# Mutational analysis of a nanobody against a SleB domain-containing protein

The target is a cell wall hydrolase SleB domain-containing protein from Arenimonas.

Target sequence, possibly a single domain: MIDLPPAEVRCLEAAIHHEAKGESLAGKLMVGNVVLNRAAAPQYPKSVCAVVKQRKQFSWYKGNDAVLDAPVSRETKVAARKAMAAKRDNVLFFHATYVAPKWSQRLKPRFTIGNHIFYALNH

Starting nanobody, numbered sequentially along the chain: QVQLQESGGGLVQAGGSLRLSCAASGRTFSISDVGWFRQAPGTEREFVAAIDWRSGSTYYADSVKGRFTISIDKAKNTVYLQMNSLKPEDTAVYYCAAIDEDAPPGFFGYWGQGTQVTVSS

Backbone model:
């Protein structure tokens, strides 16, 4: 459903790899949904790479783009393709189950998958 | 609780320069980041540049790196976008936007009304 340039696909894959490496396919897919939904939302930078590079968003990104080109697992590539192809859930945010960010207190959890809790804007 | 007002837009020749201003008012102490987005007719809104209110750290879209500079005057609660070497493809409505420190990650939740920039060839 979404057709991305190769560099944008690599940014999506990097985000899934670093945020959901040990997670199930469903968990990886949902992280992919968050990234793609942010890139489509008016409150975020338009491109996938710009979303991934947003300051303070992803601790594994330190301003060096080499990490975005590093190899990722086949399962991560499959999850990225499925996230691009399928109708996406409207999730925009997530955090690890073992943290309690202040911003999450005002939102209702939509899903918990593996070690992540996912949220949409209020519906 | 935060209001943003853009100014400084206008018509400029290709190769020229323009400086946009974004004046913040209201509960400005709660701002974490201020940025600029732009939207040309028939296109989706795109990110241009942003600055961390506290640290002054900046980040830019690849399309404007080296040509645009974002800066802040905290005493005036104002963020500037200096736009140099302007091209016709920079023609757009430019929006100032801000992230509240308690907002979800990366979420620009406050928006101005926009200011038109037109770059003639």
């Amino acid at each position: 459903m979404i057709d991305l340039p190769p560099a944008e696909v690599r940014c999506l894959e990097a985000a899934i790899h670093h945020e959901a490496k040990g997670e199930s396919l469903a968990g990886k897919l949902m992280v992919g949904n968050v990234v793609l939904n942010r890139a489509a939302a008016p409150q975020y930078p338009k491109s996938v790479c710009a979303v991934v590079k947003q300051r303070k968003q992803f601790s594994w990104y330190k301003g060096n783009d080499a990490v975005l080109d590093a190899p990722v697992s086949r399962e991560t590539k499959v999850a990225a393709r499925k996230a691009m192809a399928a109708k996406r859930d409207n999730v925009l945010f997530f955090h690890a189950t073992y943290v309690a960010p202040k911003w999450s207190q005002r939102l209702k959890p939509r899903f918990t998958i593996g070690n992540h809790i996912f949220y949409a804007l209020n519906h | 609780q935060v209001q943003l007002q853009e100014s400084g837009g206008g018509l400029v020749q290709a190769g020229g320069s323009l400086r946009l201003s974004c004046a913040a008012s209201g509960r400005t102490f709660s701002i974490s980041d201020v940025g600029w987005f732009r939207q040309a007719p028939g296109t989706e809104r795109e990110f241009v540049a942003a600055i961390d209110w506290r640290s002054g750290s900046t980040y830019y879209a690849d399309s404007v790196k080296g040509r645009f500079t974002i800066s802040i005057d905290k005493a005036k609660n104002t963020v500037y976008l200096q736009m140099n070497s302007l091209k016709p493809e920079d023609t757009a409505v430019y929006y100032c936007a801000a992230i509240d420190e308690d907002a979800p990650p990366g979420f620009f939740g406050y928006w101005g009304q926009g200011t038109q920039v037109t770059v003639s060839s």

All structures and mutational effects described here come from computational prediction, not from measurement.

## Pro104Gly

Pro104Gly leaves predicted affinity essentially unchanged and is not kept. In the parent, the best design so far, this CDR3 proline rests against target Phe93 and Trp103, which glycine only grazes. Binder Pro105 gains contact with Phe93, perhaps compensating, while binder Asp102 loses its salt bridge to target Lys102.

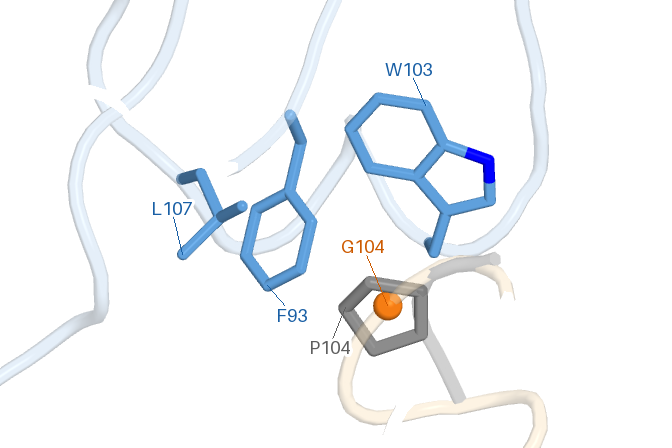
Pro104Gly, with the old side chain in gray, the new residue in orange and target Phe93, Trp103 and Leu107 in blue. Here and below, any dashes link polar atoms that lie close in one sampled model; the text goes by what most predictions agree on, which may be fewer bonds.

## Asp102Glu

The Asp102Glu mutant ties with the parent in silico, and the parent stays. The CDR3 aspartate pairs with target Lys102 and makes a backbone hydrogen bond to target Arg106. The longer glutamate gives up these contacts for a salt bridge with Arg106, apparently an even exchange.

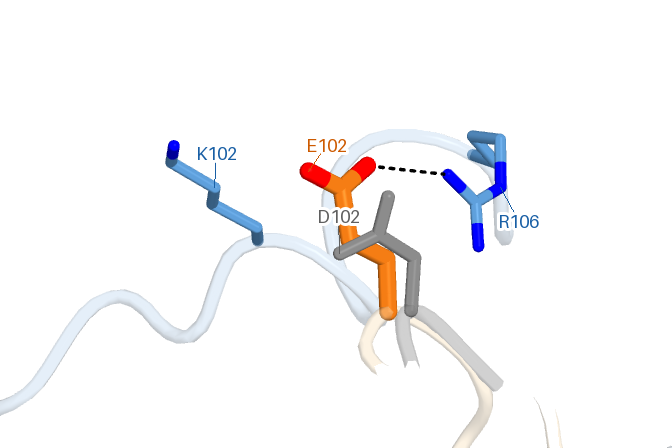
Asp102Glu beside target Lys102 and Arg106.

## Pro105Leu

Pro105Leu is strongly disfavored by the calculation and is discarded. This CDR3 proline lies against target Trp103, and its backbone hydrogen-bonds to target Tyr44. The mutant cannot be placed reliably on the target, so its contacts are unknown. The proline ring may hold the loop in a shape that the larger, more flexible leucine cannot maintain.

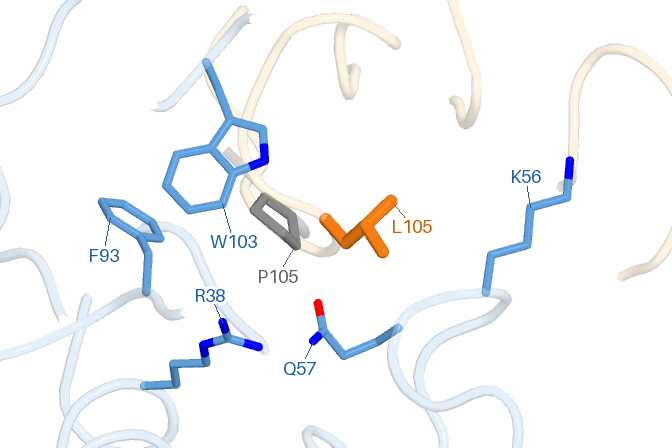
Pro105Leu among target Arg38, Lys56, Gln57, Phe93 and Trp103.

## Ala103Ser

Predicted affinity holds steady with Ala103Ser, which is not adopted. The CDR3 alanine only brushes target Trp103 and Arg106, and serine keeps just the marginal contact with Trp103. The added hydroxyl finds no evident partner.

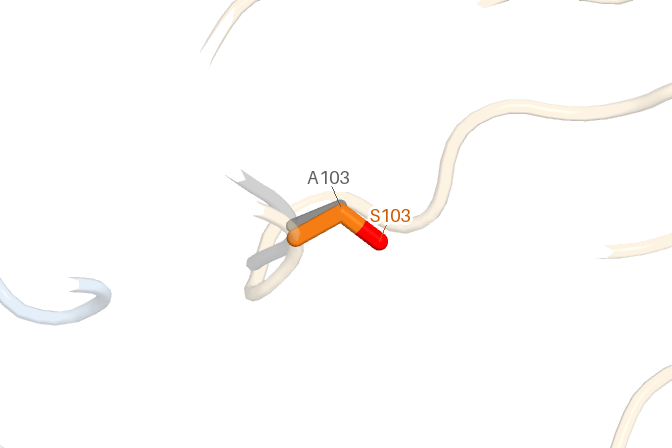
Ala103Ser, with no target residue close enough to be drawn.

## Gly106Phe

Gly106Phe sharply decreases predicted affinity, so glycine is retained. The backbone of this CDR3 residue hydrogen-bonds to target Gln54 and Gln57, whereas the mutant yields no dependable binding mode. Glycine permits close approach and unusual backbone angles, and a bulky ring could interfere with either.

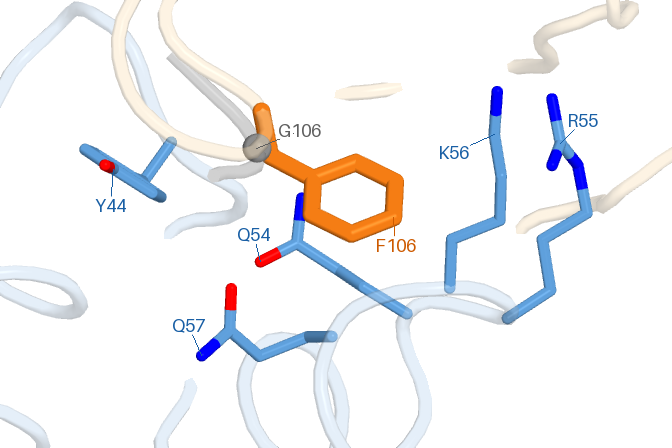
Gly106Phe with target Tyr44 and the Gln54 to Gln57 loop.

## Phe108Tyr

The Phe108Tyr mutant outperforms the parent in silico and replaces it. Either aromatic residue at this CDR3 position leans on target Gln43 and joins it through a hydrogen bond between the main chains. Elsewhere, binder Asp33 gains a salt bridge to target Lys56, and binder Phe37 loses contact with target Tyr44. The new charge pair may help, but the local contacts do not explain the gain.

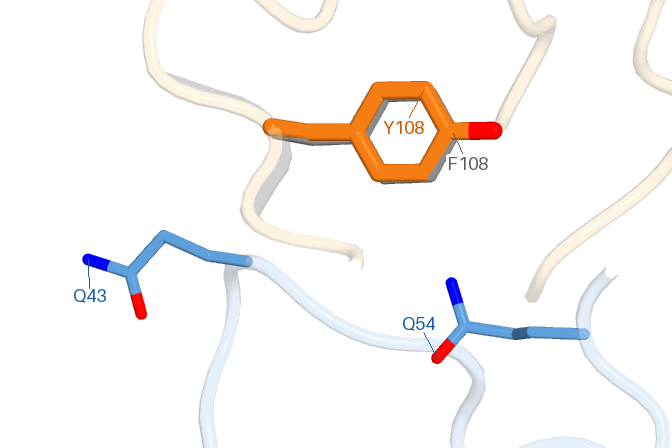
Phe108Tyr next to target Gln43 and Gln54.

## Ala103Ser/Pro104Gly

Ala103Ser/Pro104Gly is favored by the calculation and is carried forward with Tyr108. Binder Ser103 remains peripheral, near target Trp103 and Arg106. Gly104 gives up the proline's packing against target Phe93 and Trp103, while binder Pro105 gains contact with Phe93. Framework Arg45 of the binder loses its hydrogen bond to the backbone of target Pro42.

Each mutation alone is neutral in the starting design, so the benefit may depend on their combination or on Tyr108. One possibility is that a more flexible loop seats Pro105 better.

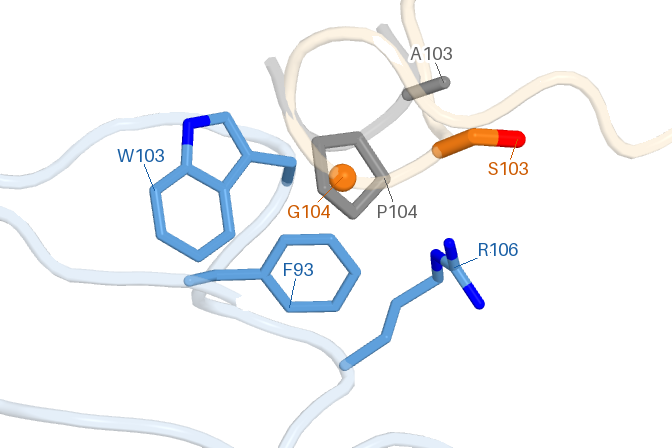
Ala103Ser/Pro104Gly near target Phe93, Trp103 and Arg106.

## Tyr59Asp/Gly106Ala

Tyr59Asp/Gly106Ala underperforms by a wide margin in silico and is dropped. In CDR2, Tyr59 skims target Ala50, Lys53 and Arg55, whereas aspartate settles against Arg55. In CDR3, alanine contacts target Gln57 but lacks the glycine's backbone hydrogen bonds to Gln54 and Gln57. Their loss is a plausible cause, given Gly106Phe, although this mutant alone cannot separate the two mutations.

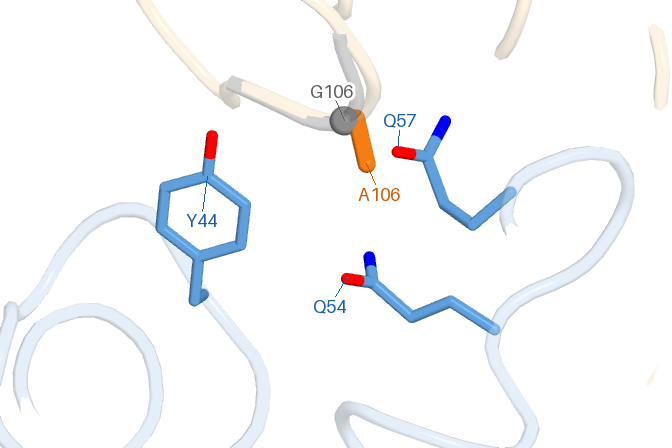
Gly106Ala with target Tyr44, Gln54 and Gln57.

## Ser32Trp

The calculation is indifferent to Ser32Trp, and the parent is unchanged. Serine and tryptophan at this CDR1 position both make only glancing contact with target Lys56, so the large ring appears to add little. Binder Phe107 picks up contact with target Leu92, without apparent benefit.

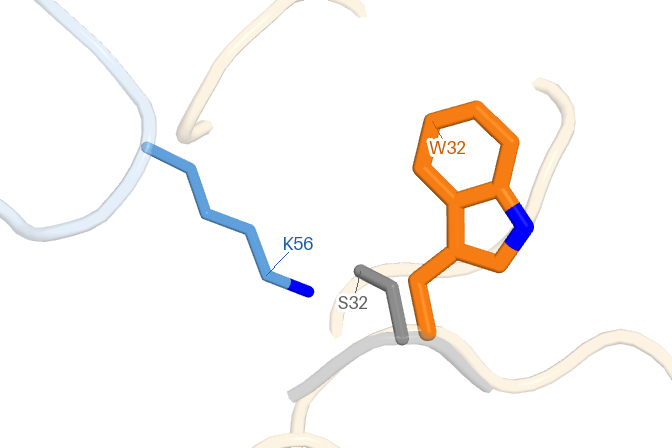
Ser32Trp near target Lys56.

## Phe107Val

Predicted affinity decreases steeply with Phe107Val, which is rejected. The CDR3 phenylalanine nestles among target Gln43, Tyr44, Phe93 and Leu121, and no reliable complex is predicted with valine. The result suggests that hydrophobic character alone is insufficient at this largely nonpolar site, and that shape matters.

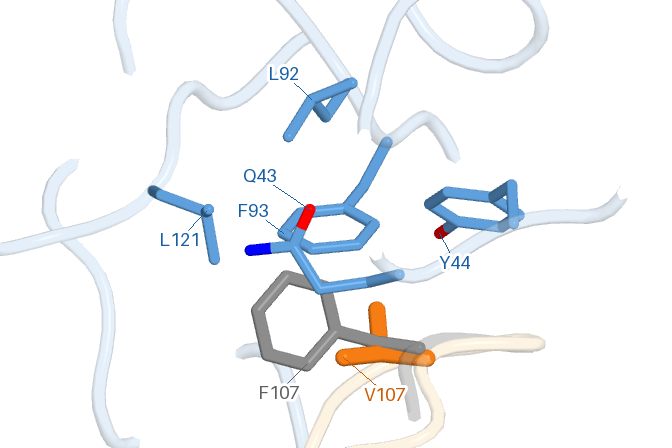
Phe107Val among target Gln43, Tyr44, Leu92, Phe93 and Leu121.

## Ser103Gly

Ser103Gly performs on a par with the parent in silico, so serine remains. Faint contacts with target Trp103 and Arg106 give way to an equally faint one with target Phe93. Alanine, serine and glycine all seem to contribute little directly at this binder position.

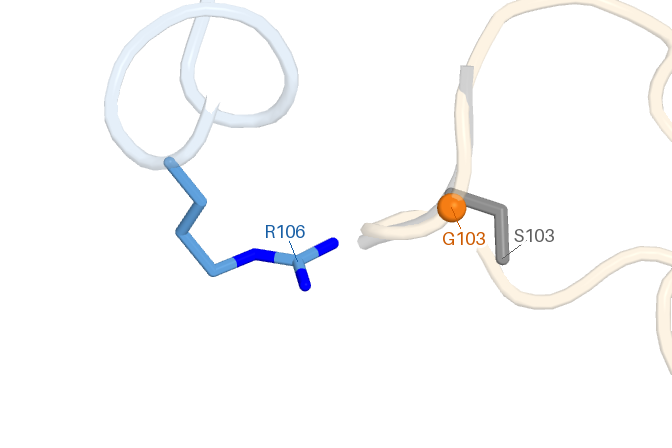
Ser103Gly near target Arg106.

## Tyr59Asp

Tyr59Asp on its own increases predicted affinity, and the mutant becomes the parent. Like the tyrosine, the aspartate hardly engages the target, with only slight contact to Arg55. However, binder Asp33 now lies against target Lys56, and binder Ser57 gains a backbone hydrogen bond to Arg55. A smaller, negatively charged residue may help CDR1 and CDR2 settle against this basic loop.

This mutant differs from Tyr59Asp/Gly106Ala only at position 106, which points to Gly106Ala as the source of that large loss.

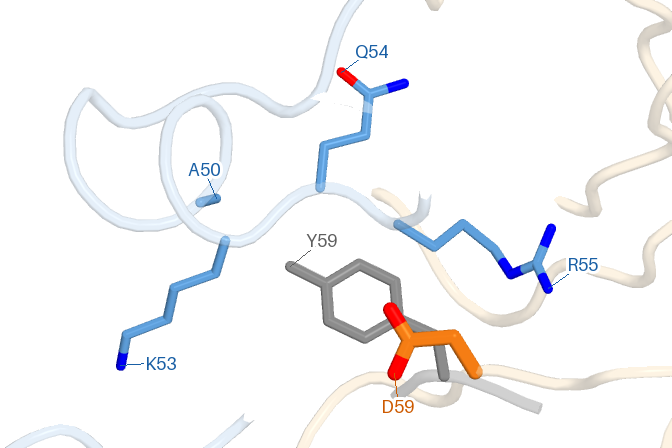
Tyr59Asp with target Ala50, Lys53, Gln54 and Arg55.

## Asp52Val

The calculation disfavors Asp52Val, and it is not kept. The CDR2 aspartate forms salt bridges with target Arg55 and Lys56, which the uncharged valine scarcely contacts. The packing of binder Asp33 on Lys56 and the backbone hydrogen bond from binder Ser57 to Arg55 also disappear. The carboxylate thus appears both to complement the loop's charge and to support neighboring contacts.

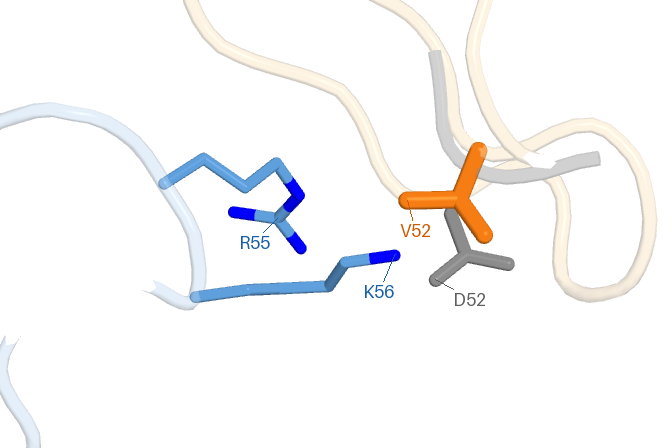
Asp52Val beside target Arg55 and Lys56.

## Pro105Val

Pro105Val greatly underperforms the parent in silico and is set aside. In this parent, the proline sits against target Phe93 and Trp103 and keeps its backbone hydrogen bond to target Tyr44. Valine, like leucine, gives no trustworthy placement. Because valine is close to proline in size, loss of the ring's shape and backbone constraint explains both results better than bulk does.

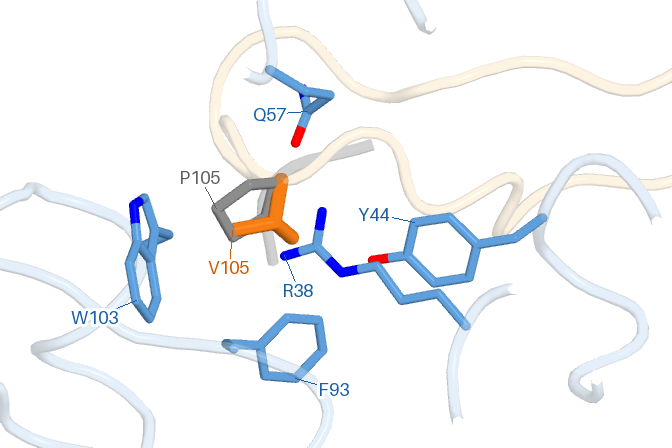
Pro105Val among target Arg38, Tyr44, Gln57, Phe93 and Trp103.

## Asp33Gln

With Asp33Gln, predicted affinity decreases, and the parent stands. The CDR1 aspartate makes salt bridges with target Arg55 and Lys56 and lies against the lysine. Glutamine offers only a hydrogen bond to the Arg55 backbone. Arg55 also loses its salt bridge with binder Asp52 and its hydrogen bonds with binder Ser57. A neutral amide seems unable to replace the charge in this interdependent network.

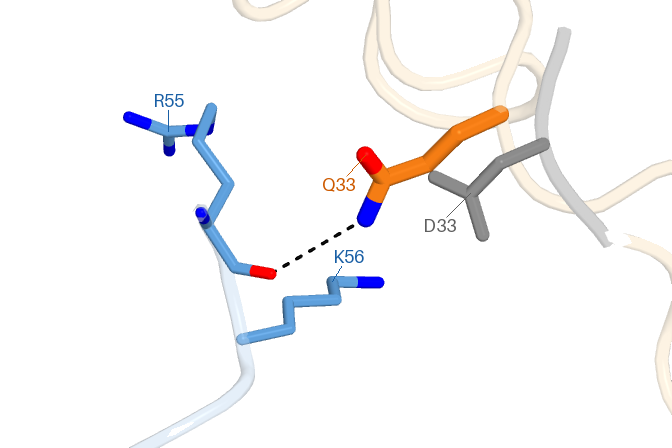
Asp33Gln beside target Arg55 and Lys56.

## Asp52Ser/Gly104Phe

Asp52Ser/Gly104Phe is heavily disfavored by the calculation, and neither mutation is kept. Serine forfeits the salt bridges to target Arg55 and Lys56. Binder Asp33 and Ser57 also lose some contact with that loop, although binder Asp59 now rests on Arg55. Unlike glycine, Phe104 presses against target Phe93, Trp103, Leu107 and Leu121, while binder Asp102 loses its packing against target Arg106.

The added nonpolar contact does not rescue the mutant. The lost charge probably contributes, as with Asp52Val, but a penalty from the phenylalanine cannot be excluded.

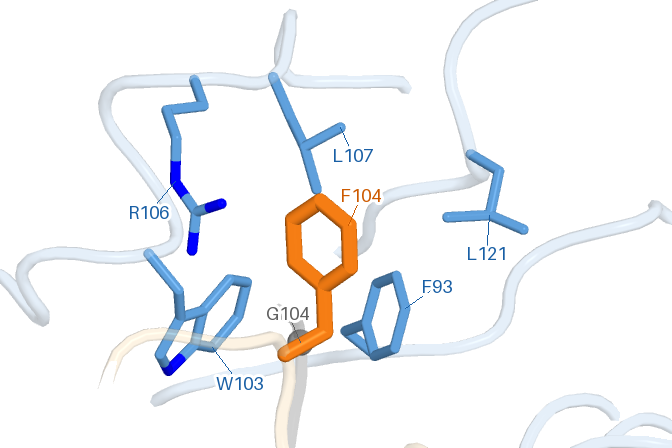
Gly104Phe among target Phe93, Trp103, Arg106, Leu107 and Leu121.

## Phe107Ala

The Phe107Ala mutant underperforms in silico, so phenylalanine stays. The ring contacts target Gln43, Tyr44, Leu92, Phe93 and Leu121, of which alanine retains only Tyr44. Packing is also lost between binder Glu44 and target Lys46, and between binder Asp102 and target Arg106.

Both alanine and valine probably underfill the site. The milder penalty for the smaller alanine might reflect its lack of branching or the different parent, but the contacts do not settle this.

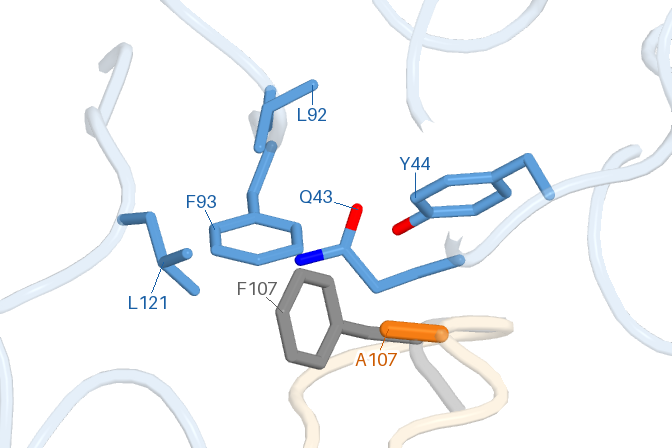
Phe107Ala among target Gln43, Tyr44, Leu92, Phe93 and Leu121.

## Asp102Glu in the Asp59 parent

Asp102Glu makes no appreciable difference to predicted affinity and is not adopted. Here the aspartate lies against target Arg106 and forms a salt bridge with it. Glutamate keeps the packing but trades the salt bridge for a backbone hydrogen bond, suggesting that no particular charge pair is essential at this position.

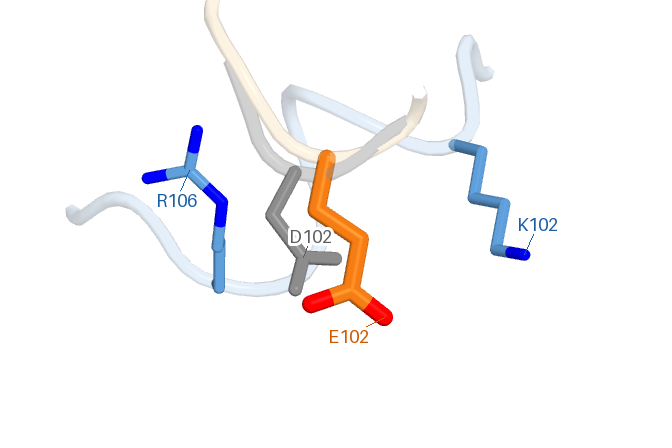
Asp102Glu with target Lys102 and Arg106.

## Tyr59Asp/Ala103Ser/Pro104Gly/Phe108Tyr

The best design overall carries Tyr59Asp/Ala103Ser/Pro104Gly/Phe108Tyr. It far outperforms the starting nanobody in silico, although its interface is predicted with only moderate confidence.

Final sequence: QVQLQESGGGLVQAGGSLRLSCAASGRTFSISDVGWFRQAPGTEREFVAAIDWRSGSTDYADSVKGRFTISIDKAKNTVYLQMNSLKPEDTAVYYCAAIDEDSGPGFYGYWGQGTQVTVSS

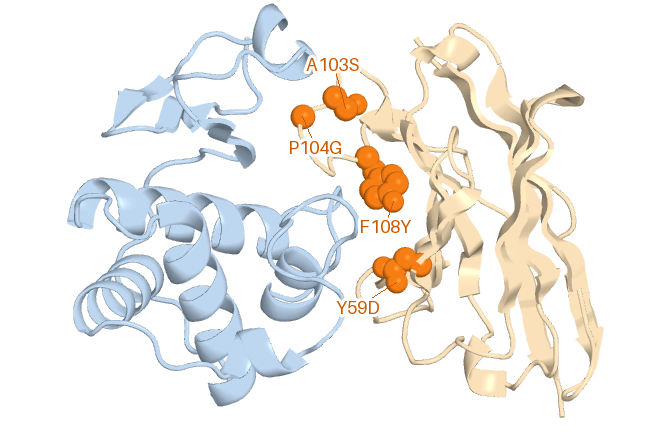
The final complex, with the target in pale blue, the binder in pale orange and the side chains that differ from the start as orange spheres.

## What the predictions favor

The predictions favor a binder anchored by CDR3 positions 105 to 108. Position 105 calls for proline, set against target Phe93 and Trp103. Position 106 calls for glycine, whose backbone reaches target Gln54 and Gln57. Phenylalanine at 107 fills the site around target Tyr44, Leu92, Phe93 and Leu121, and tyrosine is preferred to phenylalanine at 108, beside target Gln43.

They also favor an acidic surface opposite target Arg55 and Lys56. Binder Asp33 and Asp52 supply the salt bridges, Ser57 adds hydrogen bonds, and aspartate is preferred to tyrosine at 59. Binder Glu101 and Asp102 pair with target Lys102 and Arg106, respectively, and either acidic residue serves at 102. Small residues suit binder positions 103 and 104, where serine and glycine are favored together, while position 32 accepts tryptophan without gain.

The changes to avoid are leucine or valine in place of Pro105, even a methyl group on Gly106, a small side chain in place of Phe107, and loss of charge at Asp33 or Asp52.